# Reshaping a nanobody against a DUF2914 domain

The target, from a DUF2914 domain-containing protein of a hydrothermal vent metagenome: MTEADDSLGKIYFFTNIRDLTGDTIIHRWIYKGKVKAEISFNIKGKRWRVWSSKNLWHTWTGQWKVEVVNQQNELLLTKIFEFRTVPLKKGTGKKNG

The starting nanobody: QVQLVESGGGLVQAGGSLRLSCAASGSISRVYRMGWYRQAPGKERELVAAIYSGGSTDYADSVKGRFTISRDNAKNTVYLQMNSLKPEDTAVYYCNFRDLKSDYFDLYTDSYWGKGTPVTVSS

Predicted structure:
Amino acid sequence: MTEADDSLGKIYFFTNIRDLTGDTIIHRWIYKGKVKAEISFNIKGKRWRVWSSKNLWHTWTGQWKVEVVNQQNELLLTKIFEFRTVPLKKGTGKKNG
Amino acid sequence: QVQLVESGGGLVQAGGSLRLSCAASGSISRVYRMGWYRQAPGKERELVAAIYSGGSTDYADSVKGRFTISRDNAKNTVYLQMNSLKPEDTAVYYCNFRDLKSDYFDLYTDSYWGKGTPVTVSS
Repeated sequence: MTEADDSLGKIYFFTNIRDLTGDTIIHRWIYKGKVKAEISFNIKGKRWRVWSSKNLWHTWTGQWKVEVVNQQNELLLTKIFEFRTVPLKKGTGKKNG
Repeated sequence: QVQLVESGGGLVQAGGSLRLSCAASGSISRVYRMGWYRQAPGKERELVAAIYSGGSTDYADSVKGRFTISRDNAKNTVYLQMNSLKPEDTAVYYCNFRDLKSDYFDLYTDSYWGKGTPVTVSS
């Protein structure tokens, strides 16, 4: 699902949402028990796809968690992924993203 | 598969009270939200009150302070206590349960509706 190189990886998390119109959905990115980011989405349609992303520093390897919570701070869904660095390649040190 | 049974509606004079009940039967995985909607003749169905699994509540402005939603988690039952009733509260009241489901990247509810219980408030 997720990978990174160039010492800084950008990882995406998607949630496909149905029948939650009017709710606020929050992606909460967690590493080693600490919240690293929260991104909120107002769900305005019957079918609504949201995503968030985070740049991960190459030393932030290991288990990450994205919690999906609502406006009442109820946990709706949790996804766990492993972030691993790949061998650094050409492009390290270049400003090409 | 999931059936909702409403009770407690009827005819009442203005200023009176009614208590609606709605019980769910069948297989429910995770009740996310229980609620009451109403529909008066010639109007669209509107939310009256909702209660989330964590206990948080929402009310329509027109009923705040007069209506109270509550639930009995063990019985999968939601209640609506309606006090200080007014003729404009006349409507068919519908129970709604939203059952939360997830599948890897998908998050959604299945909605179940009762058949409705009429409430008439006479002046």

The site spans target strands around Phe13–Arg18 and Val68–Lys79, with their adjoining loops. The binder's CDR3 lies alongside the first strand, with Phe105, Leu107 and Thr109 pairing backbone to backbone with target Asn16 and Arg18. In CDR1, Tyr32 rests on target Leu20 and Leu76, while CDR2 meets target Gln72 and Glu74. Numbering runs sequentially along each chain and follows no antibody scheme.

Every structure and effect on binding here is computed from a model's assessment of the interface, and none is measured. Each candidate is built on, and compared with, the best design so far, and its substitutions are carried forward only if predicted affinity increases.

## 1. Y32H + Y108F

Binder Tyr32 lies against target Leu20 and Leu76 and hydrogen-bonds to Asp23 and Asn70, while binder Tyr108 leans on target Arg18. Can other rings take their places?

Predicted affinity decreases sharply, and no reliable bound arrangement emerges. Histidine may be too short to reach the partners of Tyr32, though the paired change leaves the cause open.

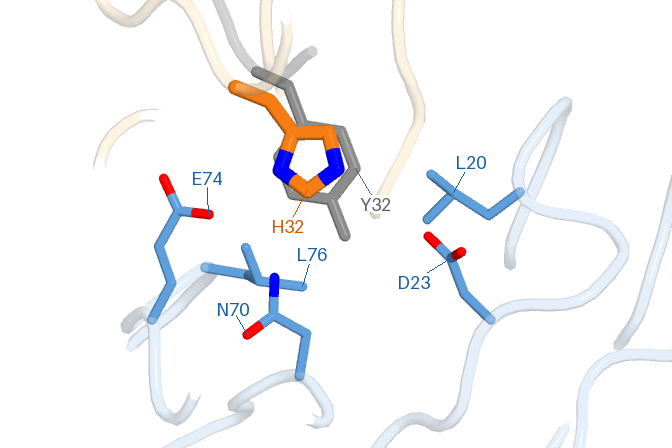
Y32H beside target Leu20, Asp23, Asn70 and Leu76, with the old side chain gray, the new one orange and target residues blue. Throughout, dashed lines are the polar contacts of just the one model drawn; some don't hold up in repeat predictions, and the text doesn't count them.

## 2. L107Q + T109N

Besides pairing with the target strand, binder Leu107 covers target Leu20 and Leu76, and binder Thr109 also touches Leu20. What happens when both become amides?

The result is a large decrease in predicted affinity, with the binder's placement uncertain. Amides are costly to remove from water, so they probably suit this leucine patch poorly.

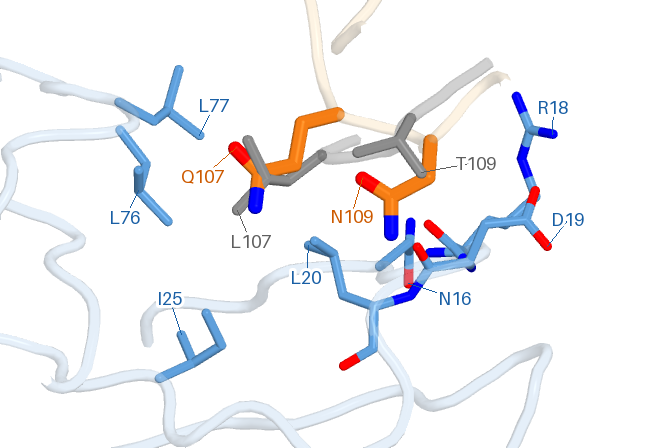
L107Q + T109N laid onto the earlier design's pose, near target Asn16, Arg18, Leu20 and Leu76.

## 3. Y32I + Y52M + S102Q + Y104V

Binder Tyr32 bonds to target Asp23 and Asn70. Binder Tyr52 and Tyr104 rest on target Gln72 and Lys79 respectively, and Ser102 grazes target Leu77. How does replacing all four play out?

Predicted affinity decreases greatly, leaving no trustworthy contacts to inspect. Isoleucine cannot supply the hydrogen bonds of Tyr32, which is one plausible cause among several.

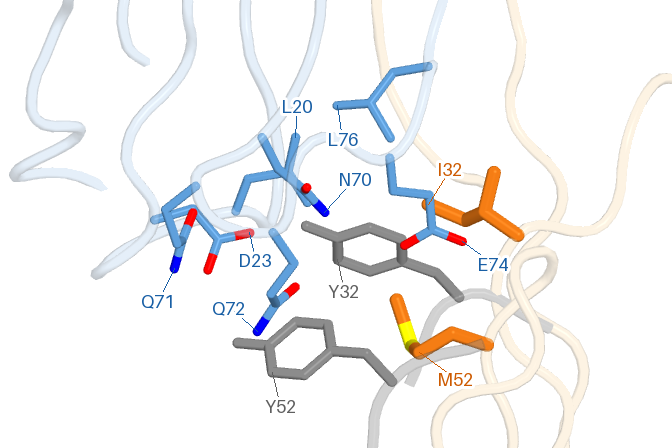
Y32I + Y52M near target Leu20, Asp23, Asn70 and Gln72.

## 4. Y108W

Binder Tyr108 lies against target Arg18. What does a larger ring do here?

Predicted affinity increases, and Y108W is carried forward. Trp108 keeps the same partner. Its broader, electron-rich face probably covers more of the arginine and may offer a better cation–π interaction.

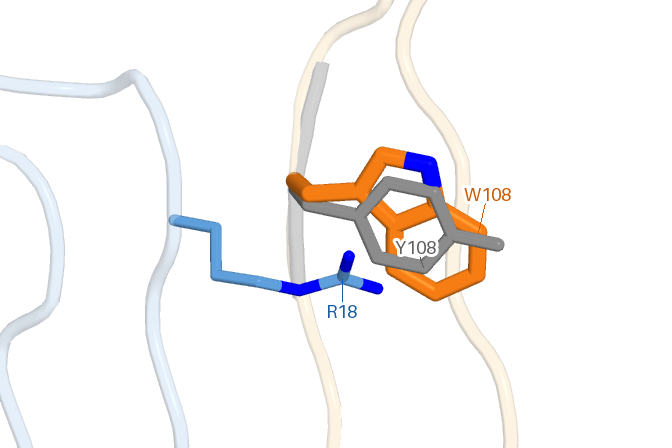
Y108W beside target Arg18.

## 5. R30F + S56L + D106Y + T109Y

Binder Arg30, Ser56, Asp106 and Thr109 hydrogen-bond to target Leu75, Gln72, Asn16 and Asp19, respectively. Can more hydrophobic side chains serve instead?

A steep decrease in predicted affinity follows, and the complex is no longer well defined. Lost polar contacts and added bulk along the paired strand could both contribute.

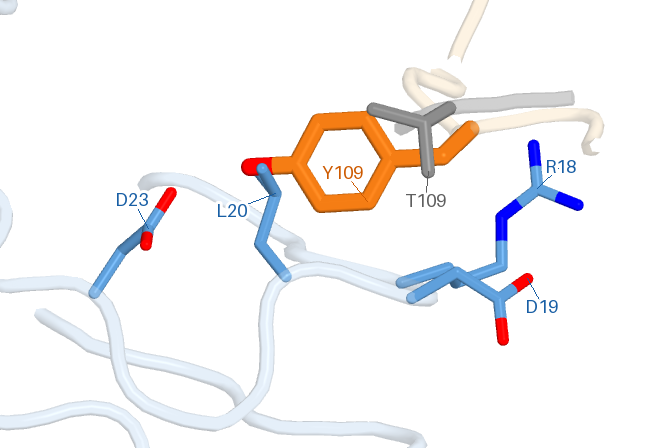
T109Y laid onto the earlier design's pose, near target Arg18, Asp19, Leu20 and Asp23.

## 6. T109R

Binder Thr109 pairs with the backbone of target Arg18, bonds to that of Asp19 and touches Leu20. How does a positive charge fare beside this aspartate?

Predicted affinity decreases sharply, with no dependable pose. This substitution alone is enough, suggesting that a long, charged side chain fits badly here despite the nearby acid.

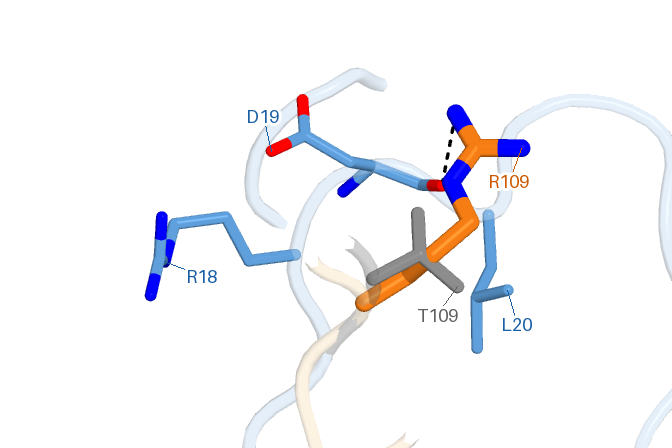
T109R beside target Arg18, Asp19 and Leu20.

## 7. Y52W + Y104N

In the best design so far, binder Tyr52 only brushes target Asp23, Gln72 and Glu74, and binder Tyr104 scarcely reaches target Leu77 and Lys79. What if the first grows and the second shrinks?

Predicted affinity increases, so both substitutions join Y108W. Trp52 settles against target Gln72, and Asn104 hydrogen-bonds to target Lys79 through its backbone and side chain. Firmer contact at either position could explain the gain.

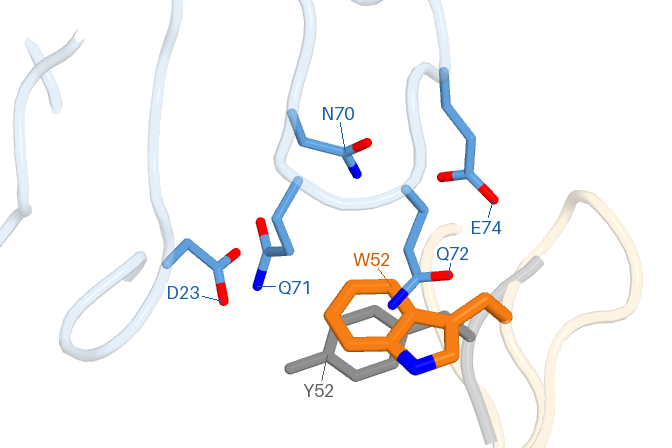
Y52W near target Asp23, Gln71, Gln72 and Glu74.

## 8. Y32K + W52L + S102D + D106S

Binder Tyr32 sits among target Leu20, Asp23, Asn70 and Leu76. Binder Trp52 covers target Gln72, Ser102 skims target Leu77, and Asp106 bonds to target Asn16. What comes of changing them together?

Predicted affinity decreases heavily, and the binder cannot be placed with confidence. Lysine might complement target Asp23, but it would also bring charge to the leucines. The other substitutions may share responsibility.

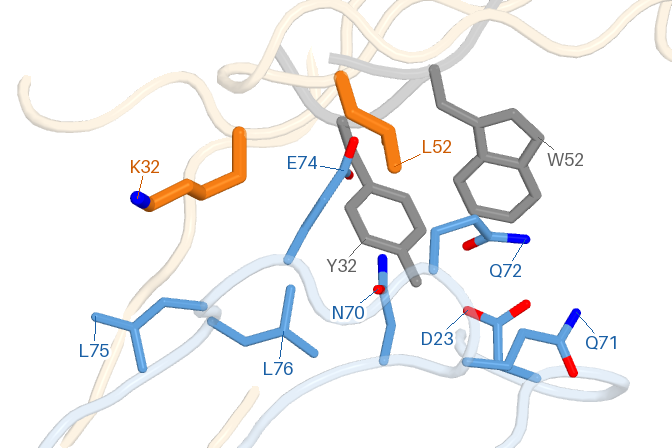
Y32K + W52L near target Asp23, Asn70, Gln72 and Leu76.

## 9. G54H

Binder Gly54 uses its backbone to hydrogen-bond to target Glu74. What does adding a ring do?

Predicted affinity decreases. His54 rests on Glu74 in place of that bond, and binder Arg30 gains a salt bridge to the same glutamate. However, binder Ser53 loses its own backbone bond to Glu74, and Leu107 loses contact with target Thr15. The backbone bonds may be worth more than their replacements.

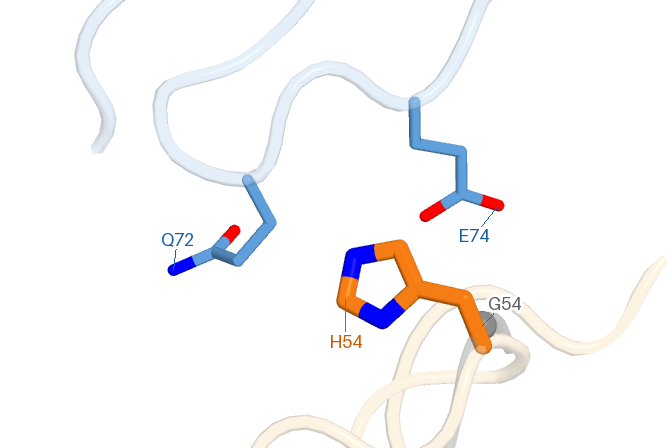
G54H beside target Gln72 and Glu74.

## 10. L107I

Binder Leu107 nestles against target Thr15, Leu20 and Leu76. Does moving its branch point matter?

Predicted affinity is essentially unchanged, so leucine stays. Ile107 preserves those contacts and the strand pairing, and also reaches target Val68 and Leu77. The patch seems to accept either isomer, and the extra contacts bring no clear benefit.

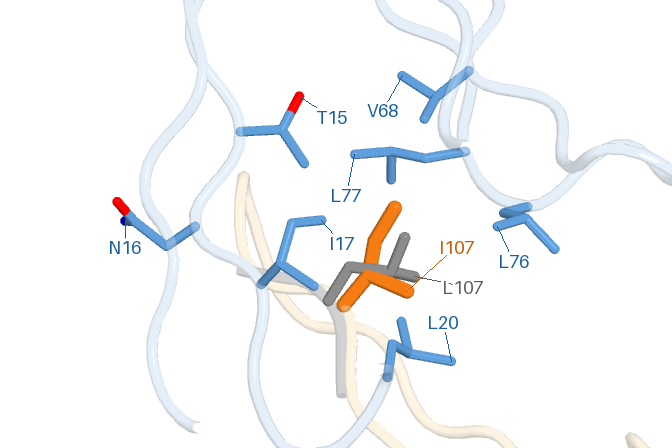
L107I among target Thr15, Leu20, Val68, Leu76 and Leu77.

## 11. W52Y + S53G

Binder Trp52 lies on target Gln72, and binder Ser53 bonds to target Glu74 through both backbone and hydroxyl. What is the effect of trimming both residues?

Predicted affinity holds about level, and the pair is not adopted. Tyr52 still meets Gln72, now with binder Ser56 packed against it too, while Gly53 hardly contacts Glu74. The added packing may offset the lost bonds, or those bonds may contribute little.

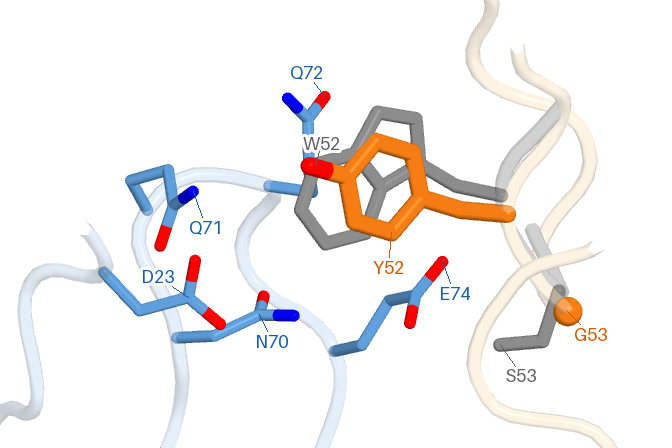
W52Y + S53G near target Gln71, Gln72 and Glu74.

## 12. R30K + Y32S

Binder Arg30 bonds to the backbone of target Leu75, and binder Tyr32 spans target Leu20, Asp23, Asn70 and Leu76. Is it enough to keep a positive charge and a hydroxyl?

There is a large decrease in predicted affinity, without a credible pose. Serine probably cannot deliver its hydroxyl as far as tyrosine does or cover the leucines, although R30K may also cost something.

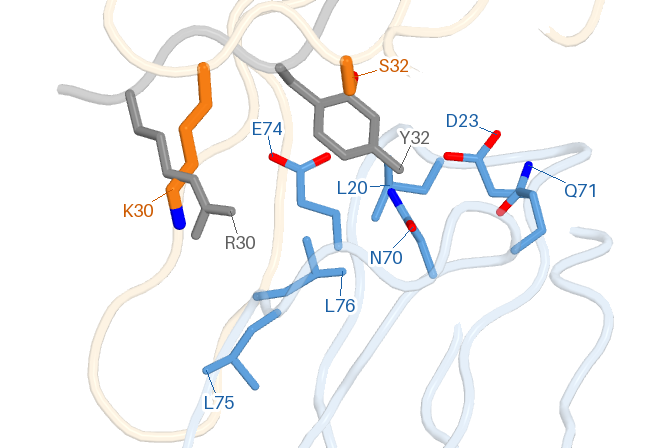
R30K + Y32S near target Leu20, Asp23, Asn70, Leu75 and Leu76.

## 13. R30Y + G54P + N104R + F105Y

Binder Arg30, Gly54 and Asn104 hydrogen-bond to target Leu75, Glu74 and Lys79, respectively. Binder Phe105 lies against target Phe13, Phe14 and Lys79. How does the interface respond to this set?

Predicted affinity decreases. Tyr30 bonds to Glu74 instead of Leu75, and Pro54 touches Glu74, but binder positions 53 and 54 lose their backbone bonds to it. Arg104 retains only the backbone bond to Lys79, and Tyr105 loses Phe14. Proline has no backbone NH to donate, which may explain part of the decline.

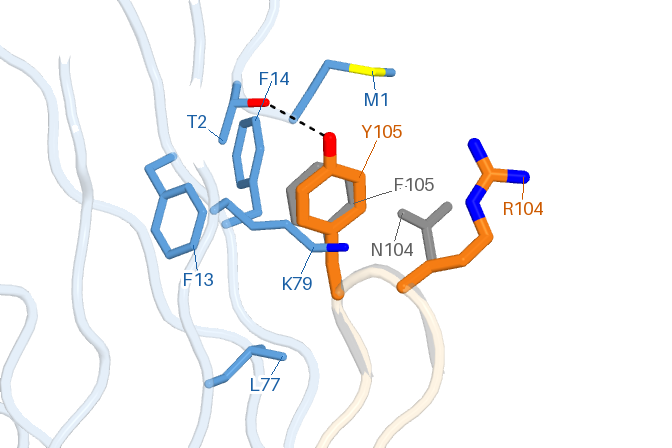
N104R + F105Y near target Phe13, Phe14, Leu77 and Lys79.

## 14. G54D + R98K + D106G + T109F

Binder Gly54 bonds to target Glu74, Asp106 to target Asn16, and both Arg98 and Thr109 to the backbone of target Asp19. What follows when all are exchanged?

Predicted affinity decreases steeply, and the binding geometry becomes uncertain. Phenylalanine may crowd position 109, and Asp54 could repel Glu74, but neither effect is isolated.

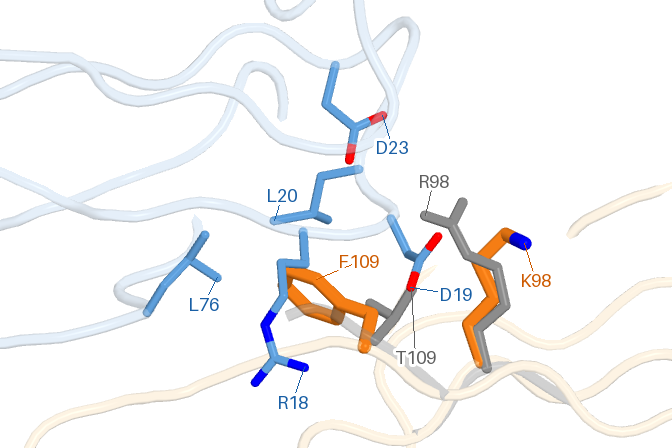
R98K + T109F laid onto the earlier design's pose, near target Arg18, Asp19, Leu20 and Asp23.

## 15. Y32L + W52T + D106T + T109Y

Binder Tyr32 and Thr109 both touch target Leu20 and make hydrogen bonds nearby. Binder Trp52 meets target Gln72, and Asp106 bonds to target Asn16. Can rings be removed from CDR1 and CDR2 while one is added to CDR3?

Predicted affinity decreases greatly, and no convincing complex is found. Losing the ring at 32 and enlarging 109 are likely contributors, since both accompany earlier losses.

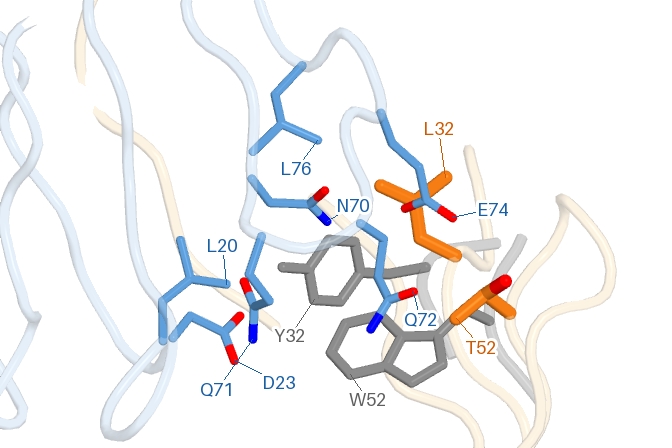
Y32L + W52T laid onto the earlier design's pose, near target Leu20, Asp23, Asn70 and Gln72.

## 16. T109V

Binder Thr109 hydrogen-bonds to target Arg18 and Asp19 and touches Leu20. What if a methyl replaces its hydroxyl?

Predicted affinity stays about the same, and threonine remains. Val109 rests against Asp19 and Leu20 without the former hydrogen bonds. Set beside the arginine result, this suggests that a compact, branched shape matters more here than the hydroxyl.

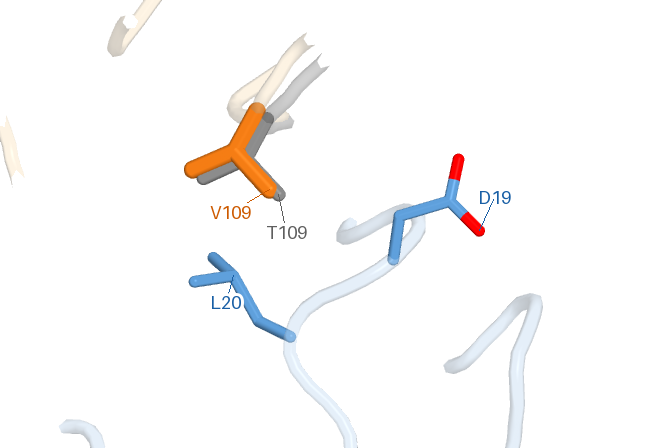
T109V beside target Asp19 and Leu20.

## 17. S53R + W108N

Binder Ser53 bonds to target Glu74, and binder Trp108 covers target Arg18. What results from a positive charge at the first and a small amide at the second?

Predicted affinity decreases sharply. Arg53 forms a salt bridge with Glu74 in place of serine's bonds, and Asn108 still touches Arg18, so the contacts alone hardly explain so large a loss. Removing the aromatic face is a reasonable suspect given candidate 4, though bulk at 53 may also hurt.

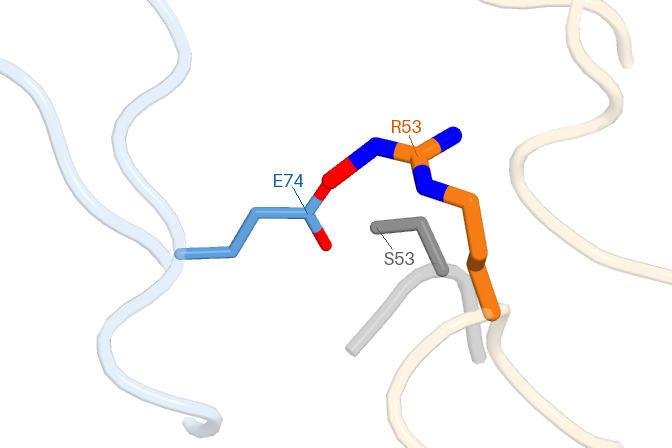
S53R beside target Glu74.

## 18. S53G + G54S + S56G + L107I

Binder Ser53 and Gly54 bond to target Glu74, Ser56 bonds to target Gln72, and Leu107 sits on target Thr15, Leu20 and Leu76. What does reshuffling the small residues do alongside isoleucine?

Predicted affinity increases, and all four substitutions are kept. Gly53 and Ser54 both make backbone bonds to Glu74, and Ser54 also packs against it and bonds to Gln72, which Gly56 now only grazes. Ile107 again adds target Val68 and Leu77, while binder Leu100 loses contact with target Leu76. Because L107I alone is neutral, the gain probably involves the rearranged CDR2, though no single substitution can be credited.

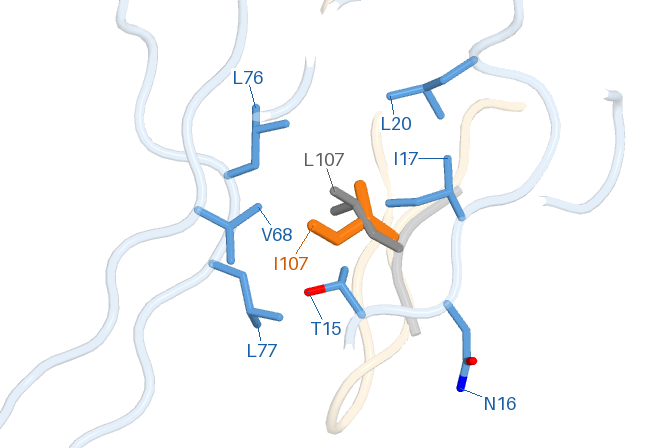
L107I among target Thr15, Leu20, Val68, Leu76 and Leu77.

## The resulting design and what the target favors

Candidate 18 is the best overall: QVQLVESGGGLVQAGGSLRLSCAASGSISRVYRMGWYRQAPGKERELVAAIWGSGGTDYADSVKGRFTISRDNAKNTVYLQMNSLKPEDTAVYYCNFRDLKSDNFDIWTDSYWGKGTPVTVSS

It carries Y52W + S53G + G54S + S56G + Y104N + L107I + Y108W. Its interface is confidently modelled, and its predicted affinity is far above that of the start.

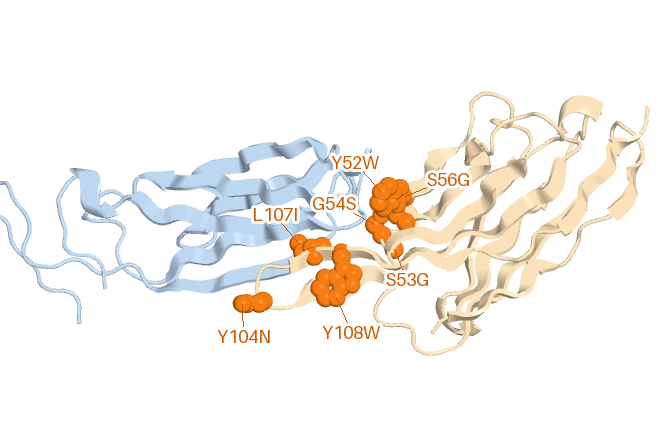
The final complex, with the target pale blue, the binder pale orange and side chains that differ from the start as orange spheres.

The predictions favor a CDR3 that pairs its backbone with target Asn16 and Arg18. Along it, they favor Phe105 against target Phe13 and Lys79, leucine or isoleucine at 107 on the hydrophobic patch, tryptophan at 108 over target Arg18, and compact threonine or valine at 109. Binder Asn104 and Asp106 add hydrogen bonds, and Arg98 bonds to target Asp19 and forms a salt bridge with target Asp23.

In CDR1, they favor keeping Tyr32, which combines hydrophobic cover with bonds to target Asp23 and Asn70. Every candidate replacing it loses much predicted affinity, although none changes it alone. In CDR2, they favor an aromatic residue at 52 against target Gln72, followed by small residues whose backbone can reach target Glu74.

They argue against long or bulky side chains at 109 and histidine at 54. Less certainly, because these come with other substitutions, they also disfavor proline at 54, a polar residue at 107 and loss of the ring at 108.